Target, a type II toxin-antitoxin system HicB family antitoxin from Pleurocapsales: MDSLKYKIVIQWSNEDNCFLVSLPDFADEQQWVTHGETYQEALENAIEVMDILVEIYQEKGKALPVANTLYNSVA

Starting antibody Fv, numbered sequentially along each chain: VH: EVKLLESGPGLVQPSQTLSLTCTVSGFSLTDYGVSWVRQPPGKGLEWIAAILSKGHKHYNSALKSRLSINRDTSKSQVFLKMNSLQTEDTAIYFCTRYSLRDAMDYWGPGTMVTVSS VL: DIQMTQSPPSLSASLGDKVTITCQASQDLFGLFAWYQQKPGKAPRQLIRYTDTLELGTPSRFSGSGSGRDFSFSISNVASEDIASYYCLQTLNRPTFGAGTKLEIK

Co-folded model of the target and the binder:
Amino acid sequence: MDSLKYKIVIQWSNEDNCFLVSLPDFADEQQWVTHGETYQEALENAIEVMDILVEIYQEKGKALPVANTLYNSVA
Amino acid sequence: EVKLLESGPGLVQPSQTLSLTCTVSGFSLTDYGVSWVRQPPGKGLEWIAAILSKGHKHYNSALKSRLSINRDTSKSQVFLKMNSLQTEDTAIYFCTRYSLRDAMDYWGPGTMVTVSS
Amino acid sequence: DIQMTQSPPSLSASLGDKVTITCQASQDLFGLFAWYQQKPGKAPRQLIRYTDTLELGTPSRFSGSGSGRDFSFSISNVASEDIASYYCLQTLNRPTFGAGTKLEIK
């Protein structure tokens, strides 16, 4: 639990005129969980939401999503 | 004890800029954010803007082009400006303590803003 | 933006009834959801945070539940002091209130 290794996707939205963020390990990639006016702000907001979601899962006794990393099959 | 208090002009004219101040005590602005919520007479609650504990700013999408939120953490104050006022901006304006996790757990008493010629 | 659909817009109850108010979000909120009571001329009061966690001082006859995008708020044993408007709020992304429900006691 020293670091979170979940995916963060940041994409520009012409409709919203900002960057939208999804956390694909927690929800469908097209479900936007936060946003930002710059890449930096969007990333910082994404980390804040991710930390809160992990806390909620732990408090409710739910298993955390398995992080889908580049080499999950190798220890 | 957590307290929030709004202050503002009361009566303003159309096309002018609204300036509101929220003065807080009992918590640090670096620990909790502040949001602004308005309520037109007889209507529901509408979130306007927030400044989070790390200083990130969020605005209601429909109002974004007219809004500016800032803070002075050393004075425990949060400032909201709204440009190009219209009569439809007449409402009670509340400031609230805010975070994604705690929601809006403490509210000020609100200040009435009337936009009229 | 996240849309919030709160139902019903108003309801009338007798003392002692159980009433239920619902909110549906346009996406999963992961429980980042709260309920507010507002009496005329007063600021709203937060009753419930985290979908189902009662605030200190909220009577136990109030309850919240829900998951994903569907949330409910109930008052069991409705009392005259429960006359108010009730609002839901999501705080995941750009906080959004429901339209409100006005509760009257007949």

Every structure and effect on binding described here comes from computation, not experiment.

## Trial 1

Q: Light-chain L32, in CDR-L1, rests against I56 on a target helix. What does L32I do?

A: Computed binding holds steady, so the starting design remains the incumbent, the best so far. Isoleucine adds target I52, but hydrogen bonds lost by heavy-chain H56 and H58 may offset that gain.

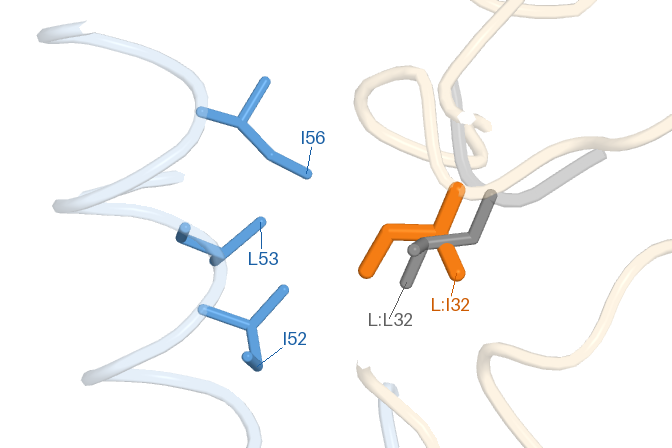
Light-chain L32I (old side chain gray, new orange) with target I52, L53 and I56 (blue). Only one of the repeated predictions is pictured each time, with dashes for its possible hydrogen bonds; a bond that most other predictions lack is treated as absent in the text.

## Trial 2

Q: Heavy-chain R101 (CDR-H3) forms salt bridges with target E55 and E59, while light-chain L92 (CDR-L3) touches target V33. How does R101K+L92E fare?

A: The pair is predicted to impair binding and is dropped. Lysine bridges only to E55, and glutamate merely grazes V33. Lysine's shorter reach or the charge beside a nonpolar residue could be responsible.

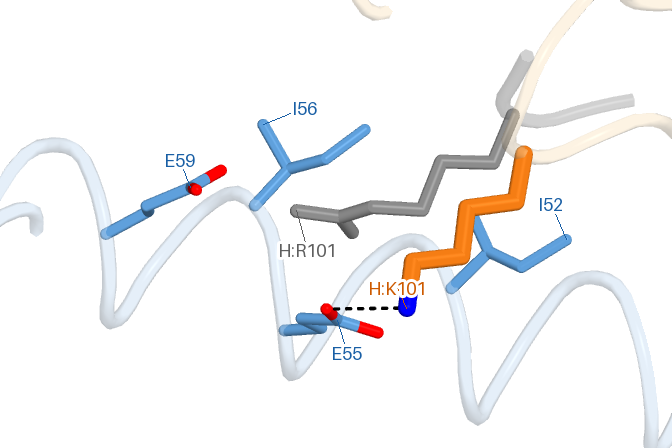
Heavy-chain R101K with target I52, E55 and E59.

## Trial 3

Q: What if light-chain L32, beside target I56, becomes aromatic through L32F?

A: Predicted binding is essentially unchanged, and leucine stays. The ring also reaches target I52 and L53, so added contact alone does not explain the outcome.

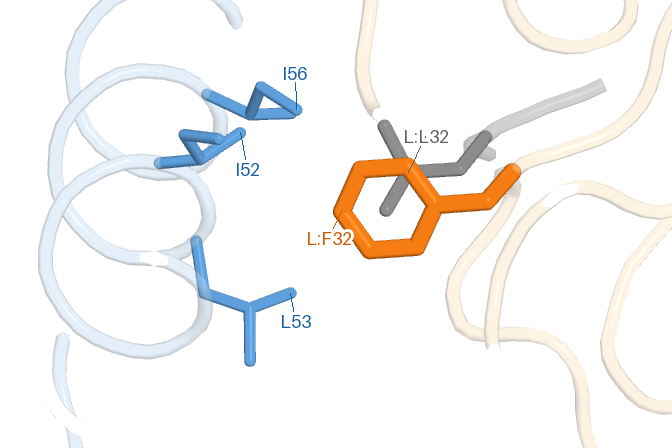
Light-chain L32F with target I52, L53 and I56.

## Trial 4

Q: Heavy-chain H58 (CDR-H2) lies against H35 on a target strand and hydrogen-bonds to it. What follows from H58F?

A: Computed binding goes up, and H58F joins the incumbent. Phenylalanine gives up the hydrogen bond but touches both target H35 and N45, suggesting that ring packing matters more here.

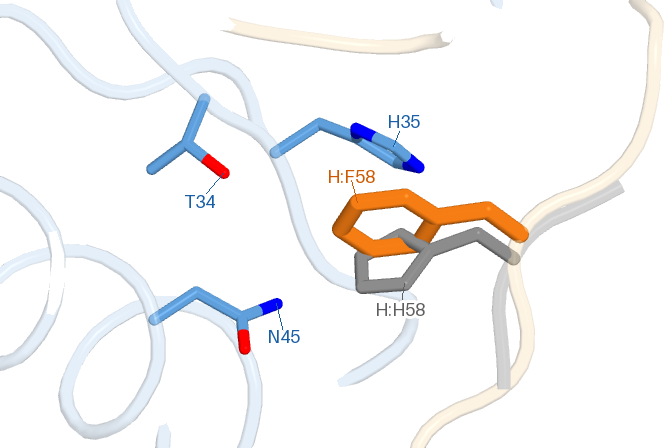
Heavy-chain H58F with target T34, H35 and N45.

## Trial 5

Q: Heavy-chain F58 touches target H35 and N45, and light-chain R94 (CDR-L3) also meets H35. What does F58N+R94K do?

A: Computed binding goes down, and the incumbent stands. Lysine still touches H35, while asparagine hydrogen-bonds to it without replacing the ring's packing. That loss is a plausible cause, though neither substitution is tested alone.

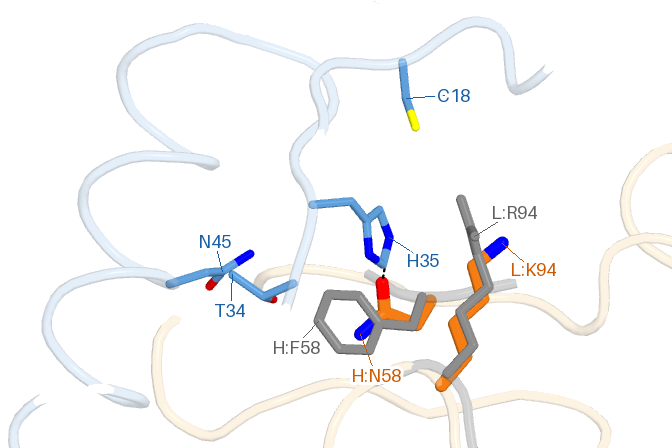
Heavy-chain F58N and light-chain R94K with target H35 and N45.

## Trial 6

Q: Light-chain N93 (CDR-L3) lies along target V33 and T34 and hydrogen-bonds to target H35. How does N93D compare?

A: It is predicted to improve binding and is carried forward. Aspartate keeps the T34 contact and the H35 bond, with no new partners. Its negative charge may make it a better hydrogen-bond acceptor for the histidine.

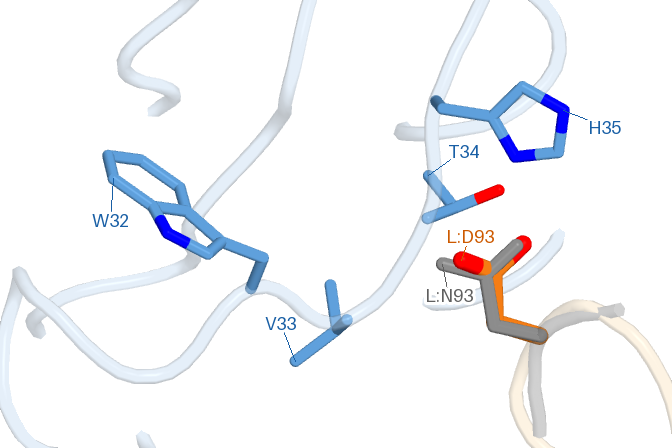
Light-chain N93D with target V33, T34 and H35.

## Trial 7

Q: Heavy-chain H56 (CDR-H2) sits against target E41 and E44, hydrogen-bonding to E44 and N45 on the same helix. What does H56K bring?

A: Computed binding goes down sharply, so histidine stays. Lysine touches only N45, and heavy-chain F58 loses its packing too. This acidic site seems to need histidine's shape and bonding geometry more than a positive charge.

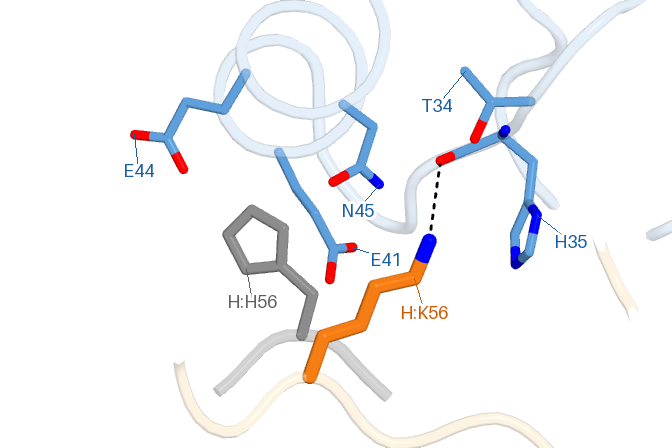
Heavy-chain H56K with target E41, E44 and N45.

## Trial 8

Q: Light-chain F30 (CDR-L1) nestles among target F26, A27 and L53, and light-chain R94 meets target H35. What happens with F30G+R94E?

A: The pair is predicted to impair binding severely and is discarded. The complex cannot be modelled reliably, so its contacts are unknown. Removing a ring from a hydrophobic patch is probably costly, but the charge reversal may contribute.

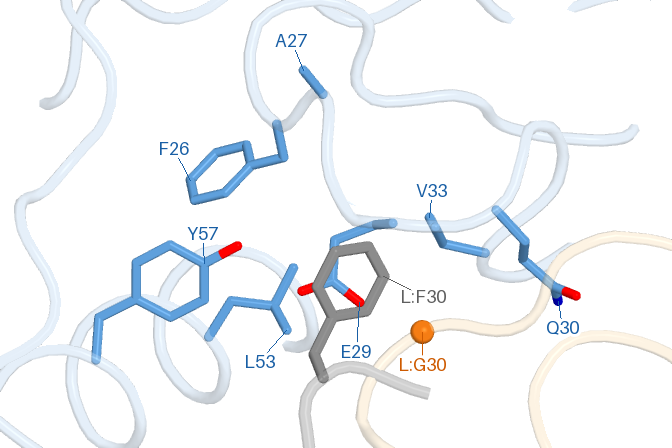
Light-chain F30G with target F26, A27 and L53.

## Trial 9

Q: Heavy-chain F58 contacts target H35 and N45, while light-chain L92 leans on target V33. How does F58Y+L92V fare?

A: Computed binding goes down steeply, and neither is kept. Tyrosine retains H35 and hydrogen-bonds to target T34 and N45, and valine still reaches V33. These contacts do not account for the drop.

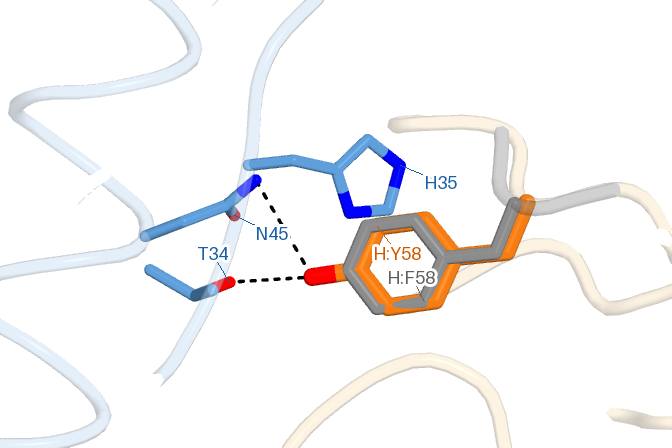
Heavy-chain F58Y with target T34, H35 and N45.

## Trial 10

Q: Light-chain Q27 (CDR-L1) hydrogen-bonds to the backbone of target W32, and light-chain L92 touches target V33. What does Q27V+L92E do?

A: It is predicted to impair binding greatly, leaving the incumbent in place. Valine finds no lasting partner, and glutamate only brushes target V33 and V49. The lost hydrogen bond and weakened nonpolar packing may both matter.

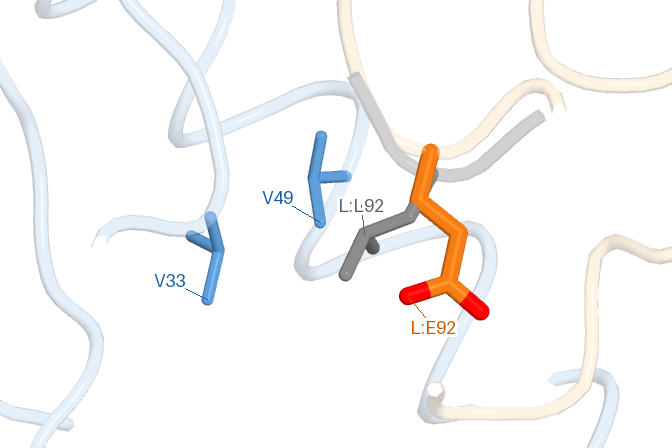
Light-chain L92E with target V33 and V49.

## Trial 11

Q: Heavy-chain H56 engages target E41, E44 and N45, while light-chain D93 touches target T34 and bonds to H35. What comes of H56R+D93T?

A: Computed binding goes far down, and both are rejected. Arginine touches E44 and forms a salt bridge with target E48, while threonine touches only target V33. The new bridge apparently cannot replace the hydrogen bonds lost at both positions.

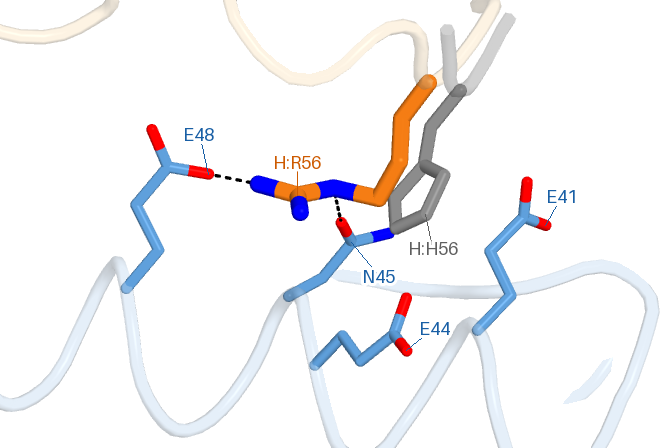
Heavy-chain H56R with target E41, E44, N45 and E48.

## Trial 12

Q: Heavy-chain F58 and light-chain R94 both meet target H35, with F58 also touching target N45. How does F58Y+R94Y compare?

A: The pair is predicted to impair binding and is set aside. Both tyrosines touch H35, with Y58 hydrogen-bonding to N45 and Y94 to H35. Heavy-chain H56, however, loses its N45 bond and its packing against target E44, which may outweigh those gains.

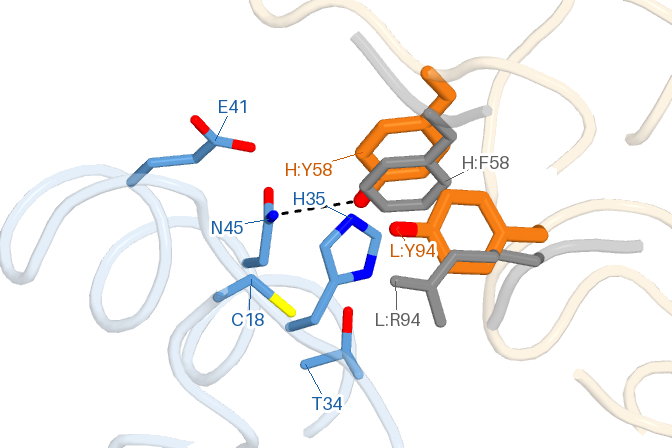
Heavy-chain F58Y and light-chain R94Y with target H35 and N45.

## Trial 13

Q: With heavy-chain H56 contacting target E41, E44 and N45, what does H56R do alone?

A: Computed binding goes down heavily, so the incumbent remains. Arginine bonds to N45 and pairs with target E48 but leaves E41 and E44, while heavy-chain F58 loses N45. Like lysine, it may be too long for histidine's niche.

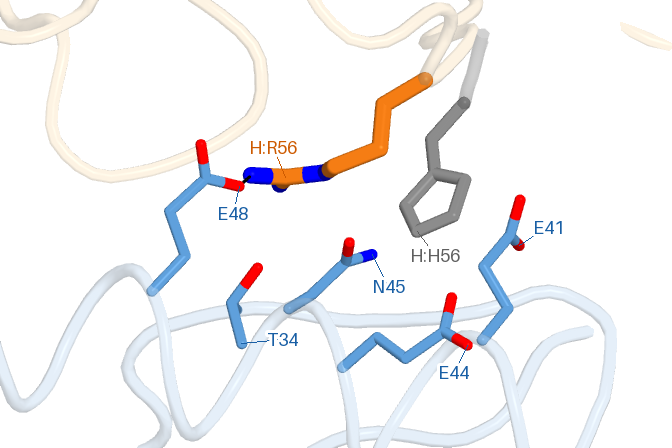
Heavy-chain H56R with target E41, E44, N45 and E48.

## Trial 14

Q: Heavy-chain L100 (CDR-H3) touches target V49 and I52, and light-chain Y50 (CDR-L2) rests on target I56. What does L100Y+Y50T do?

A: Computed binding goes up, and both enter the incumbent. Y100 keeps leucine's partners and adds target E48. T50 retains I56 and gains a backbone hydrogen bond with target K60, and heavy-chain R101 now reaches I56 too. Broader coverage of the helix may explain the gain, but neither substitution can be credited alone.

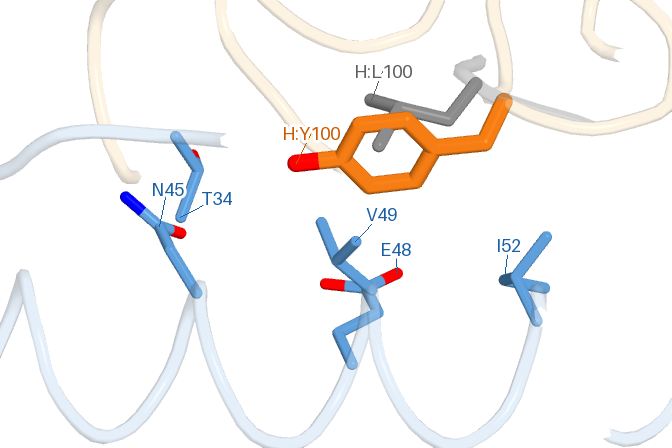
Heavy-chain L100Y with target E48, V49 and I52.

## Trial 15

Q: Heavy-chain Y100 spans target E48, V49 and I52. What happens when Y100F removes its hydroxyl?

A: Computed binding stays about level, and tyrosine is retained. Phenylalanine covers the same residues, suggesting the hydroxyl is dispensable. Some contacts lapse elsewhere, including the bridge from heavy-chain R101 to target E55, without evident cost.

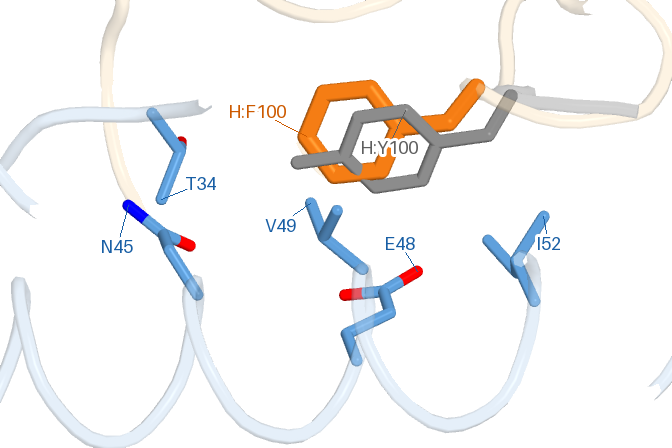
Heavy-chain Y100F with target E48, V49 and I52.

## Trial 16

Q: Heavy-chain H56 meets target E41, E44 and N45, and light-chain R94 touches target H35. How does H56R+R94Y fare?

A: It is predicted to impair binding and is not adopted. Both new residues hydrogen-bond to H35, and arginine also bonds to target T34 and touches N45. Losing E41 and E44, along with some CDR-H3 packing, probably costs more than these bonds return.

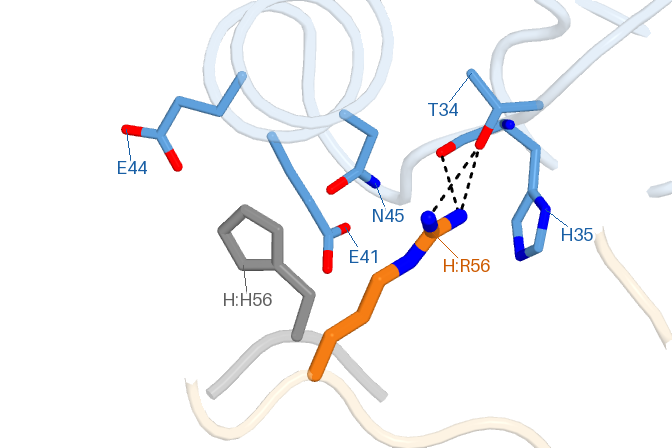
Heavy-chain H56R with target T34, H35, E41, E44 and N45.

## What the target wants

The best design carries heavy-chain H58F+L100Y and light-chain Y50T+N93D, and its computed binding is far above that of the starting antibody.

Its sequence: VH: EVKLLESGPGLVQPSQTLSLTCTVSGFSLTDYGVSWVRQPPGKGLEWIAAILSKGHKFYNSALKSRLSINRDTSKSQVFLKMNSLQTEDTAIYFCTRYSYRDAMDYWGPGTMVTVSS VL: DIQMTQSPPSLSASLGDKVTITCQASQDLFGLFAWYQQKPGKAPRQLIRTTDTLELGTPSRFSGSGSGRDFSFSISNVASEDIASYYCLQTLDRPTFGAGTKLEIK

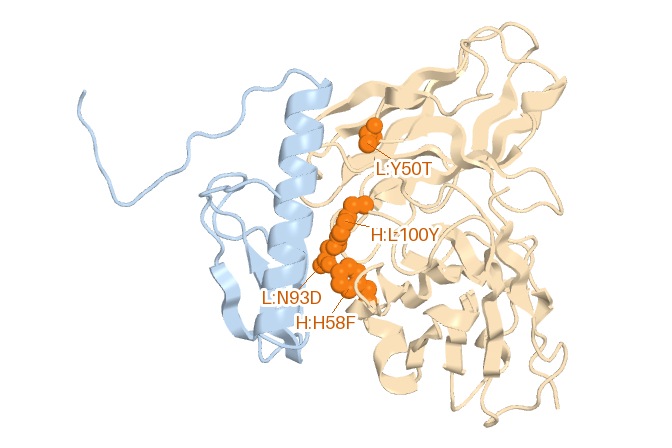
The final complex, with the target pale blue, the binder pale orange and substituted side chains as orange spheres.

On the heavy chain, the predictions favor histidine at 56 against target E41, E44 and N45, and phenylalanine at 58 against target H35 and N45. Either tyrosine or phenylalanine suits position 100, over target E48, V49 and I52. The best design also keeps heavy-chain R101 paired with target E55 and E59.

On the light chain, they favor aspartate at 93 for target H35. Paired substitutions suggest, less firmly, keeping F30 in the target's F26, A27 and L53 patch, nonpolar L92 against target V33, and R94 against target H35, with threonine fitting at 50. Extra bulk at light-chain 32 brings no predicted gain.

The predictions argue against lysine or arginine at heavy-chain 56, despite the acidic surroundings. Designs with asparagine or tyrosine at heavy-chain 58, glycine at light-chain 30, or glutamate or valine at light-chain 92 also lose computed binding, though always alongside another substitution. Overall, a close fit appears to count for more than extra hydrogen bonds or salt bridges.